Designing a minibinder for a Photorhabdus cytoplasmic protein

Target, a cytoplasmic protein from Photorhabdus: MDNCPRCRFTEGSILLPEGYQEQTVNIIIAPDAPALNISRDQLVEGEDLSSYLTRQKGLLKNGLRDWQLLEEQPATLGDNLLQGTALLSRYRPKKGQQVYQYQAVFLLDEKKTLIFTLSSQQAFTDAQRQWLDDCLNSFHF

Starting binder, 76 residues: SIVFDFIPGYPFGGPIATVENATEPLTARITFIVRIEDNRPVSATIRVFDADGNEIARVELTEEDLRRPDRVEVDN

The binder's third strand pairs, backbone to backbone, with the target strand running from Q21 to I29. Binder F12, on a loop, sits in a pocket lined by target Y52, L53, Q56, L60, L87, Q103, V105 and I115, while the binder's first two strands cover target I27, I29 and their surroundings. All structures and effects on binding here are computed, not measured. Every substitution is in the binder, and each variant is built on and compared with the template, the best design so far.

1. What does R29→E do, reversing the charge of a third-strand residue that lies against target T24? It brings a large predicted gain, and this variant becomes the template. E29 still rests on T24. Farther along, binder V34 picks up target Q23 and binder I36 picks up target G19 and Y20, while contacts with target G63 and L64 lapse. The negative charge may help the strand settle, but the contacts alone do not explain so large an effect.

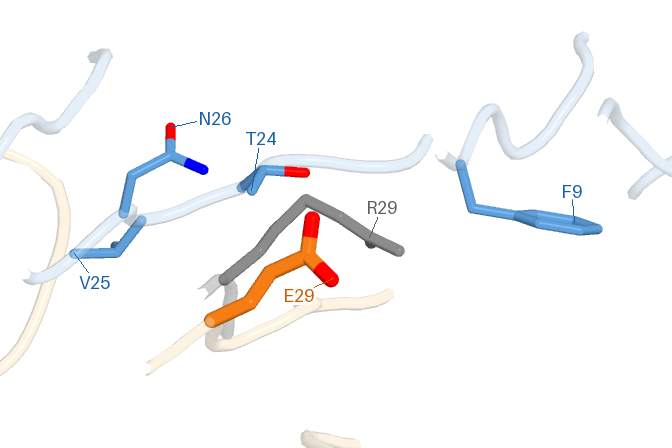
R29→E with target F9, T24, V25 and N26; close-ups show the old side chain in gray, the new one in orange and target residues in blue. The close-ups each come from a single predicted structure, whose polar contacts are dashed; the text follows the consensus of the predictions, so the two can differ.

2. How does I16→L/V34→R/P69→L fare, given that I16 only grazes target N37, Q101 and S119, V34 pairs with target Q21 and touches Q23, and P69 has no lasting contact? Computed binding goes up, and all three substitutions join E29 in the template. L16 packs against target V25, N37 and T117, R34 adds a hydrogen bond to Q23, and L69 stays clear of the target. Leucine branches farther from the backbone than isoleucine and may fill this site better, though the credit cannot be divided.

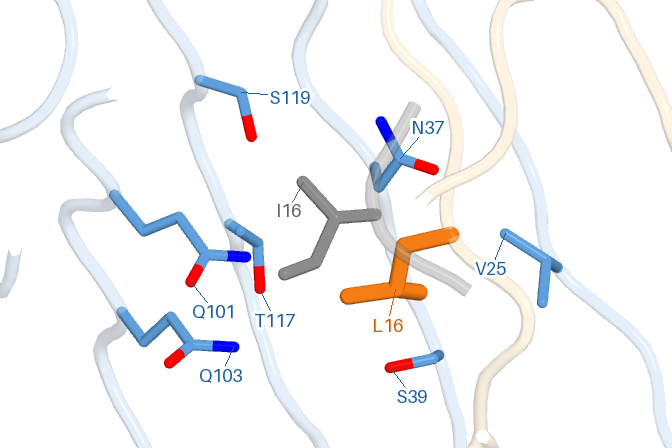
I16→L with target V25, N37, S39, Q101, Q103, T117 and S119.

3. Loop residue E24 only brushes target I29 and P31; what follows from E24→Y? The substitution is predicted to impair binding. Tyrosine makes no closer contact than glutamate, so the ring adds nothing to the interface. The contacts leave the loss unexplained.

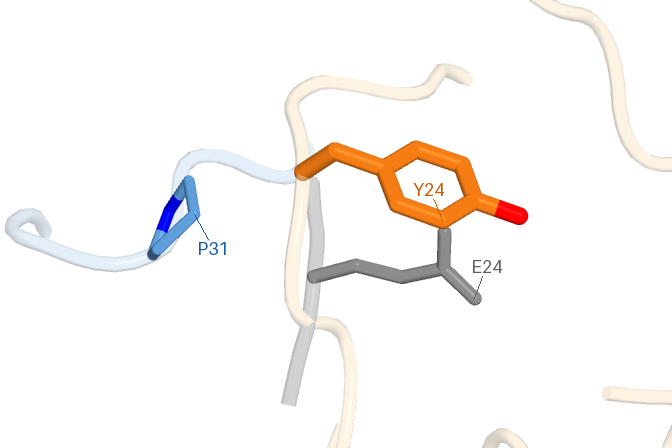
E24→Y beside target P31.

4. What happens with F12→W/A22→F/E24→K, where F12 fills the pocket and the other two lie at the fringe of target I29 and P31? Affinity is expected to fall. W12 keeps the pocket contacts and adds a hydrogen bond to target Q103, F22 covers target I29, A30 and P31, and K24 remains peripheral. Binder Y10 also gains contacts, but binder F4, L16 and V19 lose target I29, V25 and A35, respectively. The bulkier rings may displace existing packing, and replacing E24 could contribute, as variant 3 suggests.

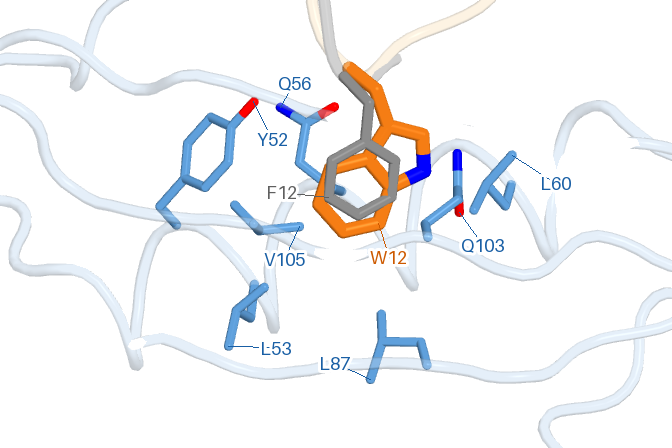
F12→W among target Y52, L53, Q56, L60, L87, Q103 and V105.

5. P11 rests on target L59 and L60, T27 skims target I27 and I29, and R34 hydrogen-bonds to target Q23. What is the effect of P11→A/T27→L/R34→Y? Computed binding is about the same, and the template stays. A11 touches both leucines, L27 reaches target I28, and Y34 keeps its backbone pairing and packing but lacks the bond to Q23. These positions appear tolerant, although small gains and losses could cancel.

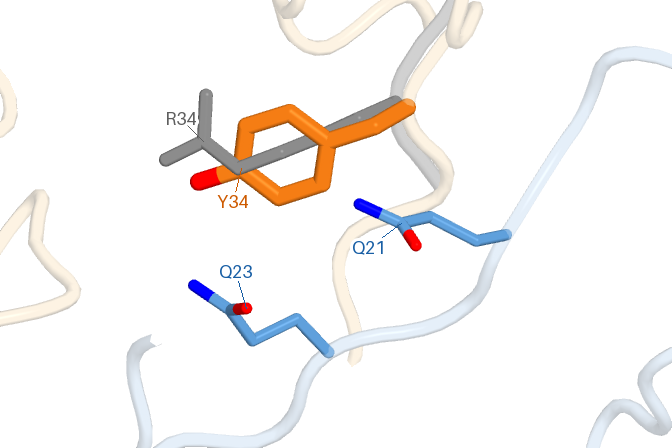
R34→Y with target Q21 and Q23.

6. What does R34→Q do alone, at a residue whose backbone bonds to target Q21 and whose side chain engages target Q23? Predicted affinity hardly moves. Q34 keeps the backbone pairing and turns its side chain to Q21, packing and hydrogen-bonding there. Binder G13 and G14 lose their bonds to Q23, and binder F12 loses target L87. Arginine thus seems dispensable, which makes L16 the likelier contributor in variant 2.

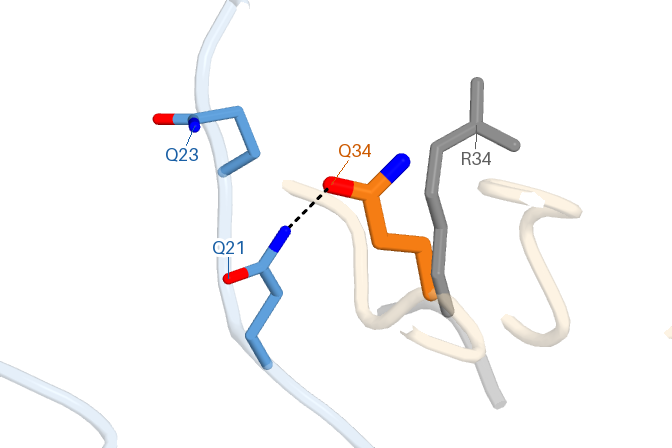
R34→Q with target Q21 and Q23.

7. How does I7→N/L26→F/I30→Y compare, when the original side chains touch target Y91, I29 and I27, respectively? The result is a predicted loss. F26 preserves its contacts, but N7 lets go of the target, and Y30 keeps its backbone pairing with target V25 while losing I27. Binder F4, L16 and V19 also shed contacts. Weaker nonpolar packing is a plausible cause, though no single substitution can be blamed.

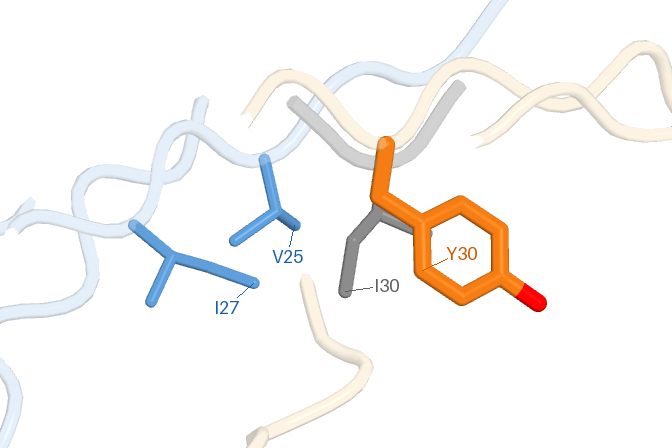
I30→Y with target V25 and I27.

8. F12 occupies the pocket, A28 pairs with target I27, and F32 pairs with and lies against target Q23. What comes of F12→Y/A28→V/F32→W? Computed binding goes down. V28 adds packing on target I27 and I29, and W32 keeps its contacts, but Y12 moves out of the pocket onto target L59, L60 and L64 and loses the backbone bond to target S39. Binder F4 also leaves I27 and I29. Since the larger tryptophan stays inside in variant 4, the trouble may be burying tyrosine's hydroxyl among nonpolar side chains.

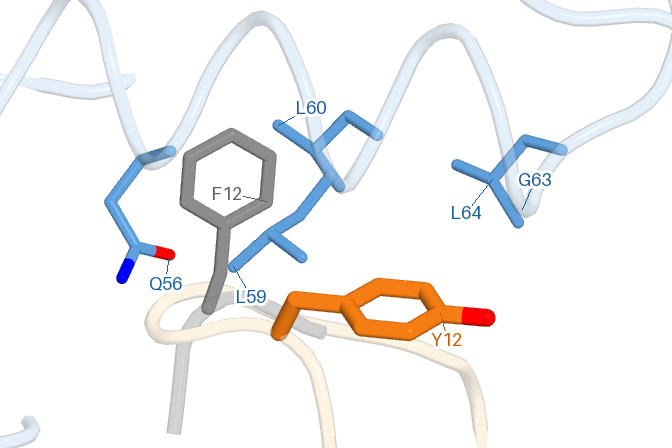
F12→Y, with the old binder laid onto the new pose, near target Q56, L59, L60, G63 and L64.

9. What is the effect of I30→D, at a residue that pairs with target V25 and packs against target I27? It is expected to reduce affinity sharply. The backbone pairing survives, but the I27 contact disappears, and binder G13 and G14 lose their bonds to target Q23. Aspartate probably both removes nonpolar packing and puts a charge where water can poorly reach it. Backbone pairing alone does not seem to be enough here.

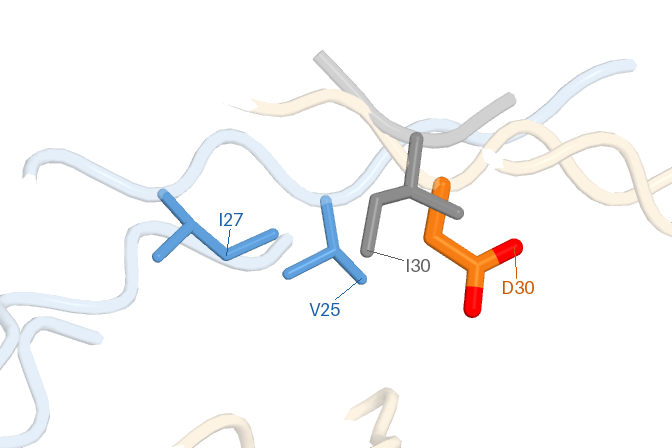
I30→D with target V25 and I27.

10. L16 lies on target V25, N37 and T117, A28 pairs with target I27, and I30 packs against that same isoleucine. How does L16→I/A28→K/I30→V fare? There is a large predicted loss. I16 retains only T117, V30 no longer reaches I27, and K28 lies against target I29. New hydrogen bonds to target Y91 and S119 do not compensate. Thinner packing and a charge beside a nonpolar patch may both contribute.

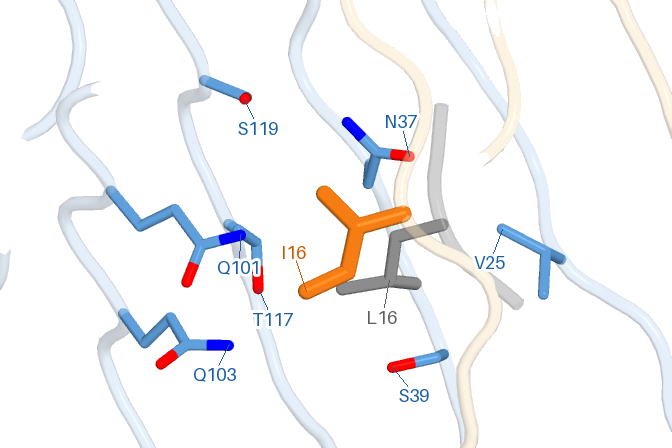
L16→I with target V25, N37, S39, Q101, Q103, T117 and S119.

11. What does P11→L/T18→Q/I36→N do, where P11 touches target L59 and L60, T18 touches target S119, and I36 bonds to target G19 and packs along G19, Y20 and Q21? It is predicted to impair binding severely. The model cannot place this binder reliably, so its new contacts are unknown. Position 11 accepts alanine in variant 5, which casts some suspicion on the other two substitutions, but the cause remains open.

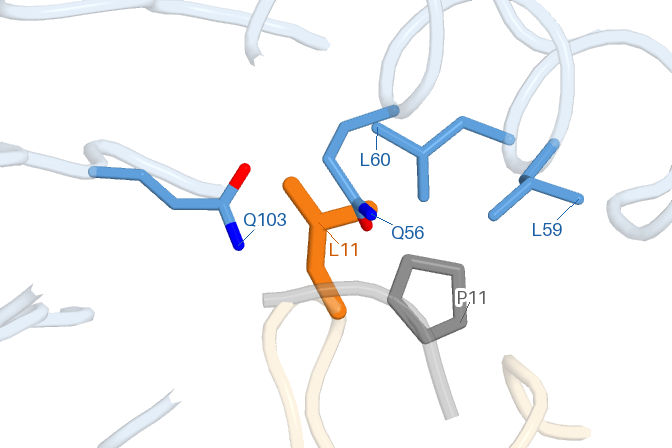
P11→L with target Q56, L59, L60 and Q103.

12. F4 covers target I27 and I29, whereas P15 only grazes target Q23 and V25, and E37 grazes target G19. What follows from F4→H/P15→N/E37→I? Computed binding drops steeply. H4 scarcely reaches I27, N15 just brushes V25, and I37 has no lasting contact. Binder G14 loses its bond to Q23, and binder L16 leaves V25. The smaller, more polar histidine probably covers the isoleucines poorly, and removing proline may loosen the pocket-binding loop.

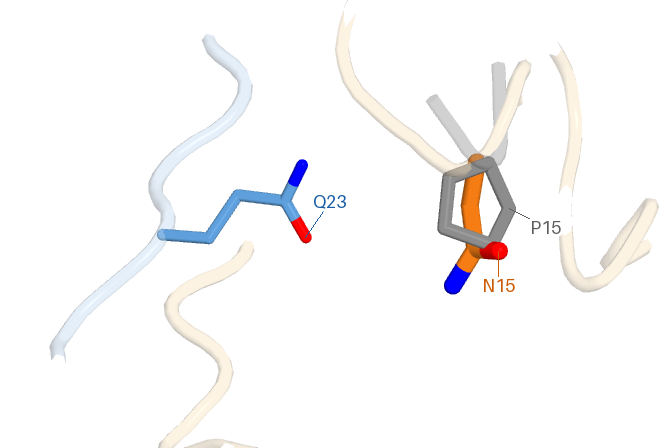
P15→N beside target Q23.

13. How does G14→S/I30→V/R34→I perform, given that G14 and R34 hydrogen-bond to target Q23 and I30 packs against target I27? Affinity is expected to be much lower. S14 loses its bond, V30 again falls short of I27, and I34 packs on target Q21 and Q23 without a side-chain bond. Binder G13 also loses target D41. As position 34 tolerates other changes, the likelier causes are the shorter residue at 30 and a loop shape that may need glycine.

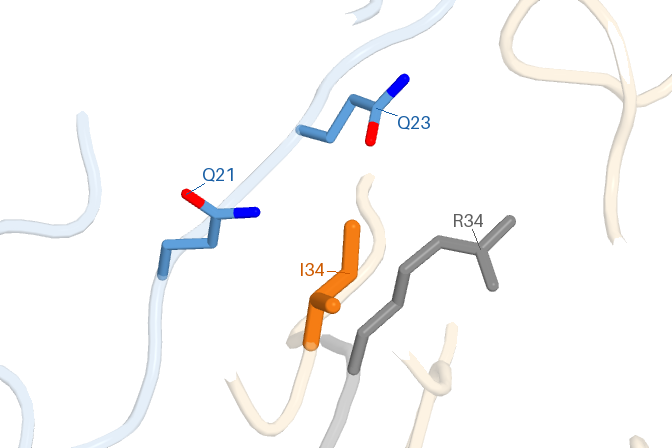
R34→I with target Q21 and Q23.

14. F4 lies over target I27 and I29, A22 is at the edge of target I29 and P31, and R35 rests on target Y20. What does F4→I/A22→L/R35→E bring? A large loss is predicted. L22 gains I29 and E35 still touches Y20, but I4 has no lasting contact, and binder L16 slips from target V25 and N37. Together with variant 12, this hints that position 4 needs phenylalanine's broad ring, though neither variant tests that alone.

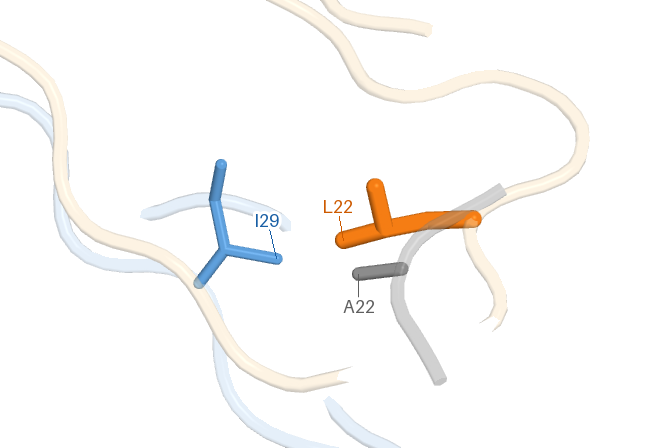
A22→L beside target I29.

15. What happens with A28→F/F32→E/R34→Q, at residues that pair with target I27, Q23 and Q21, with F32 and R34 also packing against Q23? Computed binding goes far down. All three keep their backbone pairing. F28 packs on target I27 and I29 as binder F4 loses I29, E32 no longer packs on Q23, and Q34 bonds to Q21. Since R34→Q alone is about neutral, the likely causes are the lost ring at 32, crowding at 28, or both.

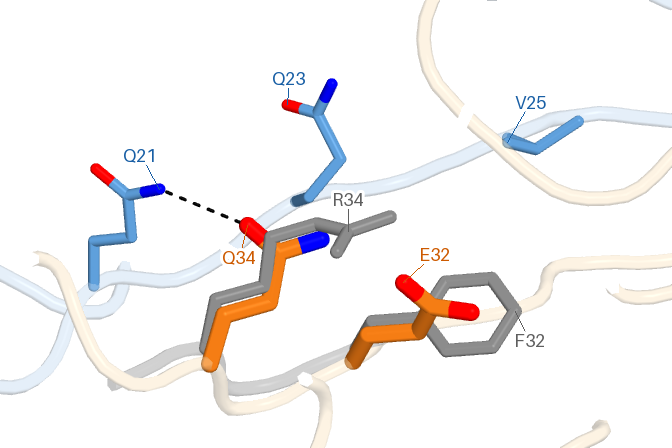
R34→Q and F32→E with target Q21, Q23 and V25.

16. P11 sits against target L59 and L60; what is the effect of P11→M? Predicted binding is essentially unchanged, and the template is kept. M11 touches both leucines and extends to target L64. With alanine also tolerated, this position seems to need neither proline's rigidity nor extra reach.

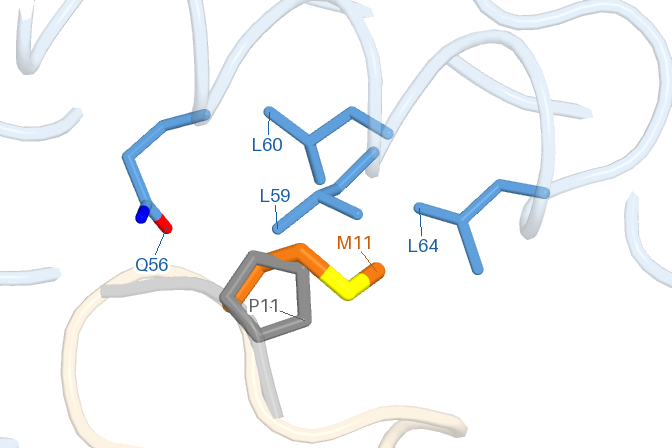
P11→M with target Q56, L59, L60 and L64.

17. What does I36→P do where the paired strand ends, with I36 bonding to the backbone of target G19 and packing along G19, Y20 and Q21? It is predicted to impair binding greatly. P36 still touches G19 and Y20 but loses the backbone bond and the Q21 contact, and binder F4, G14 and L16 lose contacts too. Proline has no backbone NH to donate, so it probably frays the end of the pairing.

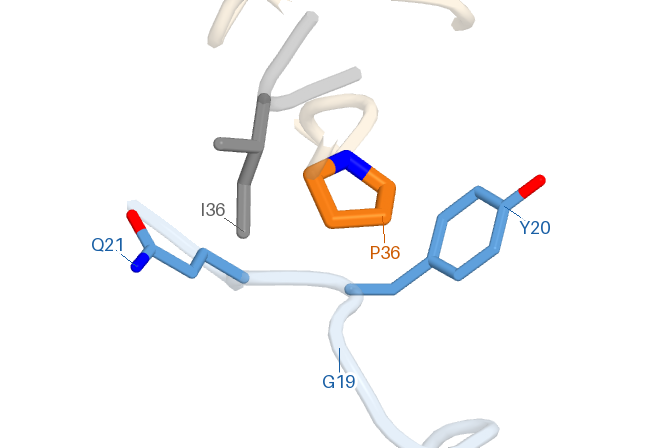
I36→P with target G19, Y20 and Q21.

The best design is variant 2, which carries I16→L/R29→E/V34→R/P69→L. It has a confidently modelled interface and a large predicted gain over the start.

Final binder: SIVFDFIPGYPFGGPLATVENATEPLTAEITFIRRIEDNRPVSATIRVFDADGNEIARVELTEEDLRRLDRVEVDN

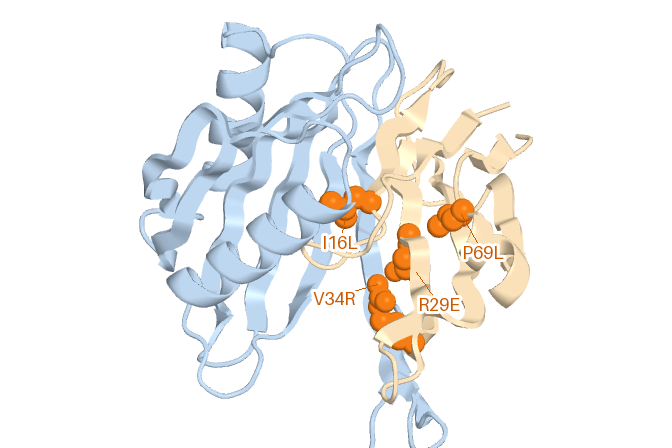
The final complex, with the target in pale blue, the binder in pale orange and side chains that differ from the start as orange spheres.

For this target, the predictions favor unbroken backbone pairing from binder L26 to I36, along target I29 to G19, supported by nonpolar packing. The clearest single-substitution evidence is for glutamate over arginine at binder position 29, isoleucine over aspartate at 30, and isoleucine over proline at 36. Combined variants also point to F12 in the pocket, F4 over target I27 and I29, L16 against target V25, N37 and T117, and an aromatic ring at 32 beside target Q23. The predictions further favor keeping G13, G14 and P15 in the loop, and glutamate at 24, while binder positions 11 and 34 allow some variety.

They argue against a charged or shortened side chain at binder position 30 and proline at 36, and less firmly against tyrosine at 12 or bulky residues at 28. New contacts at the rim bring no predicted gain when the central packing is lost.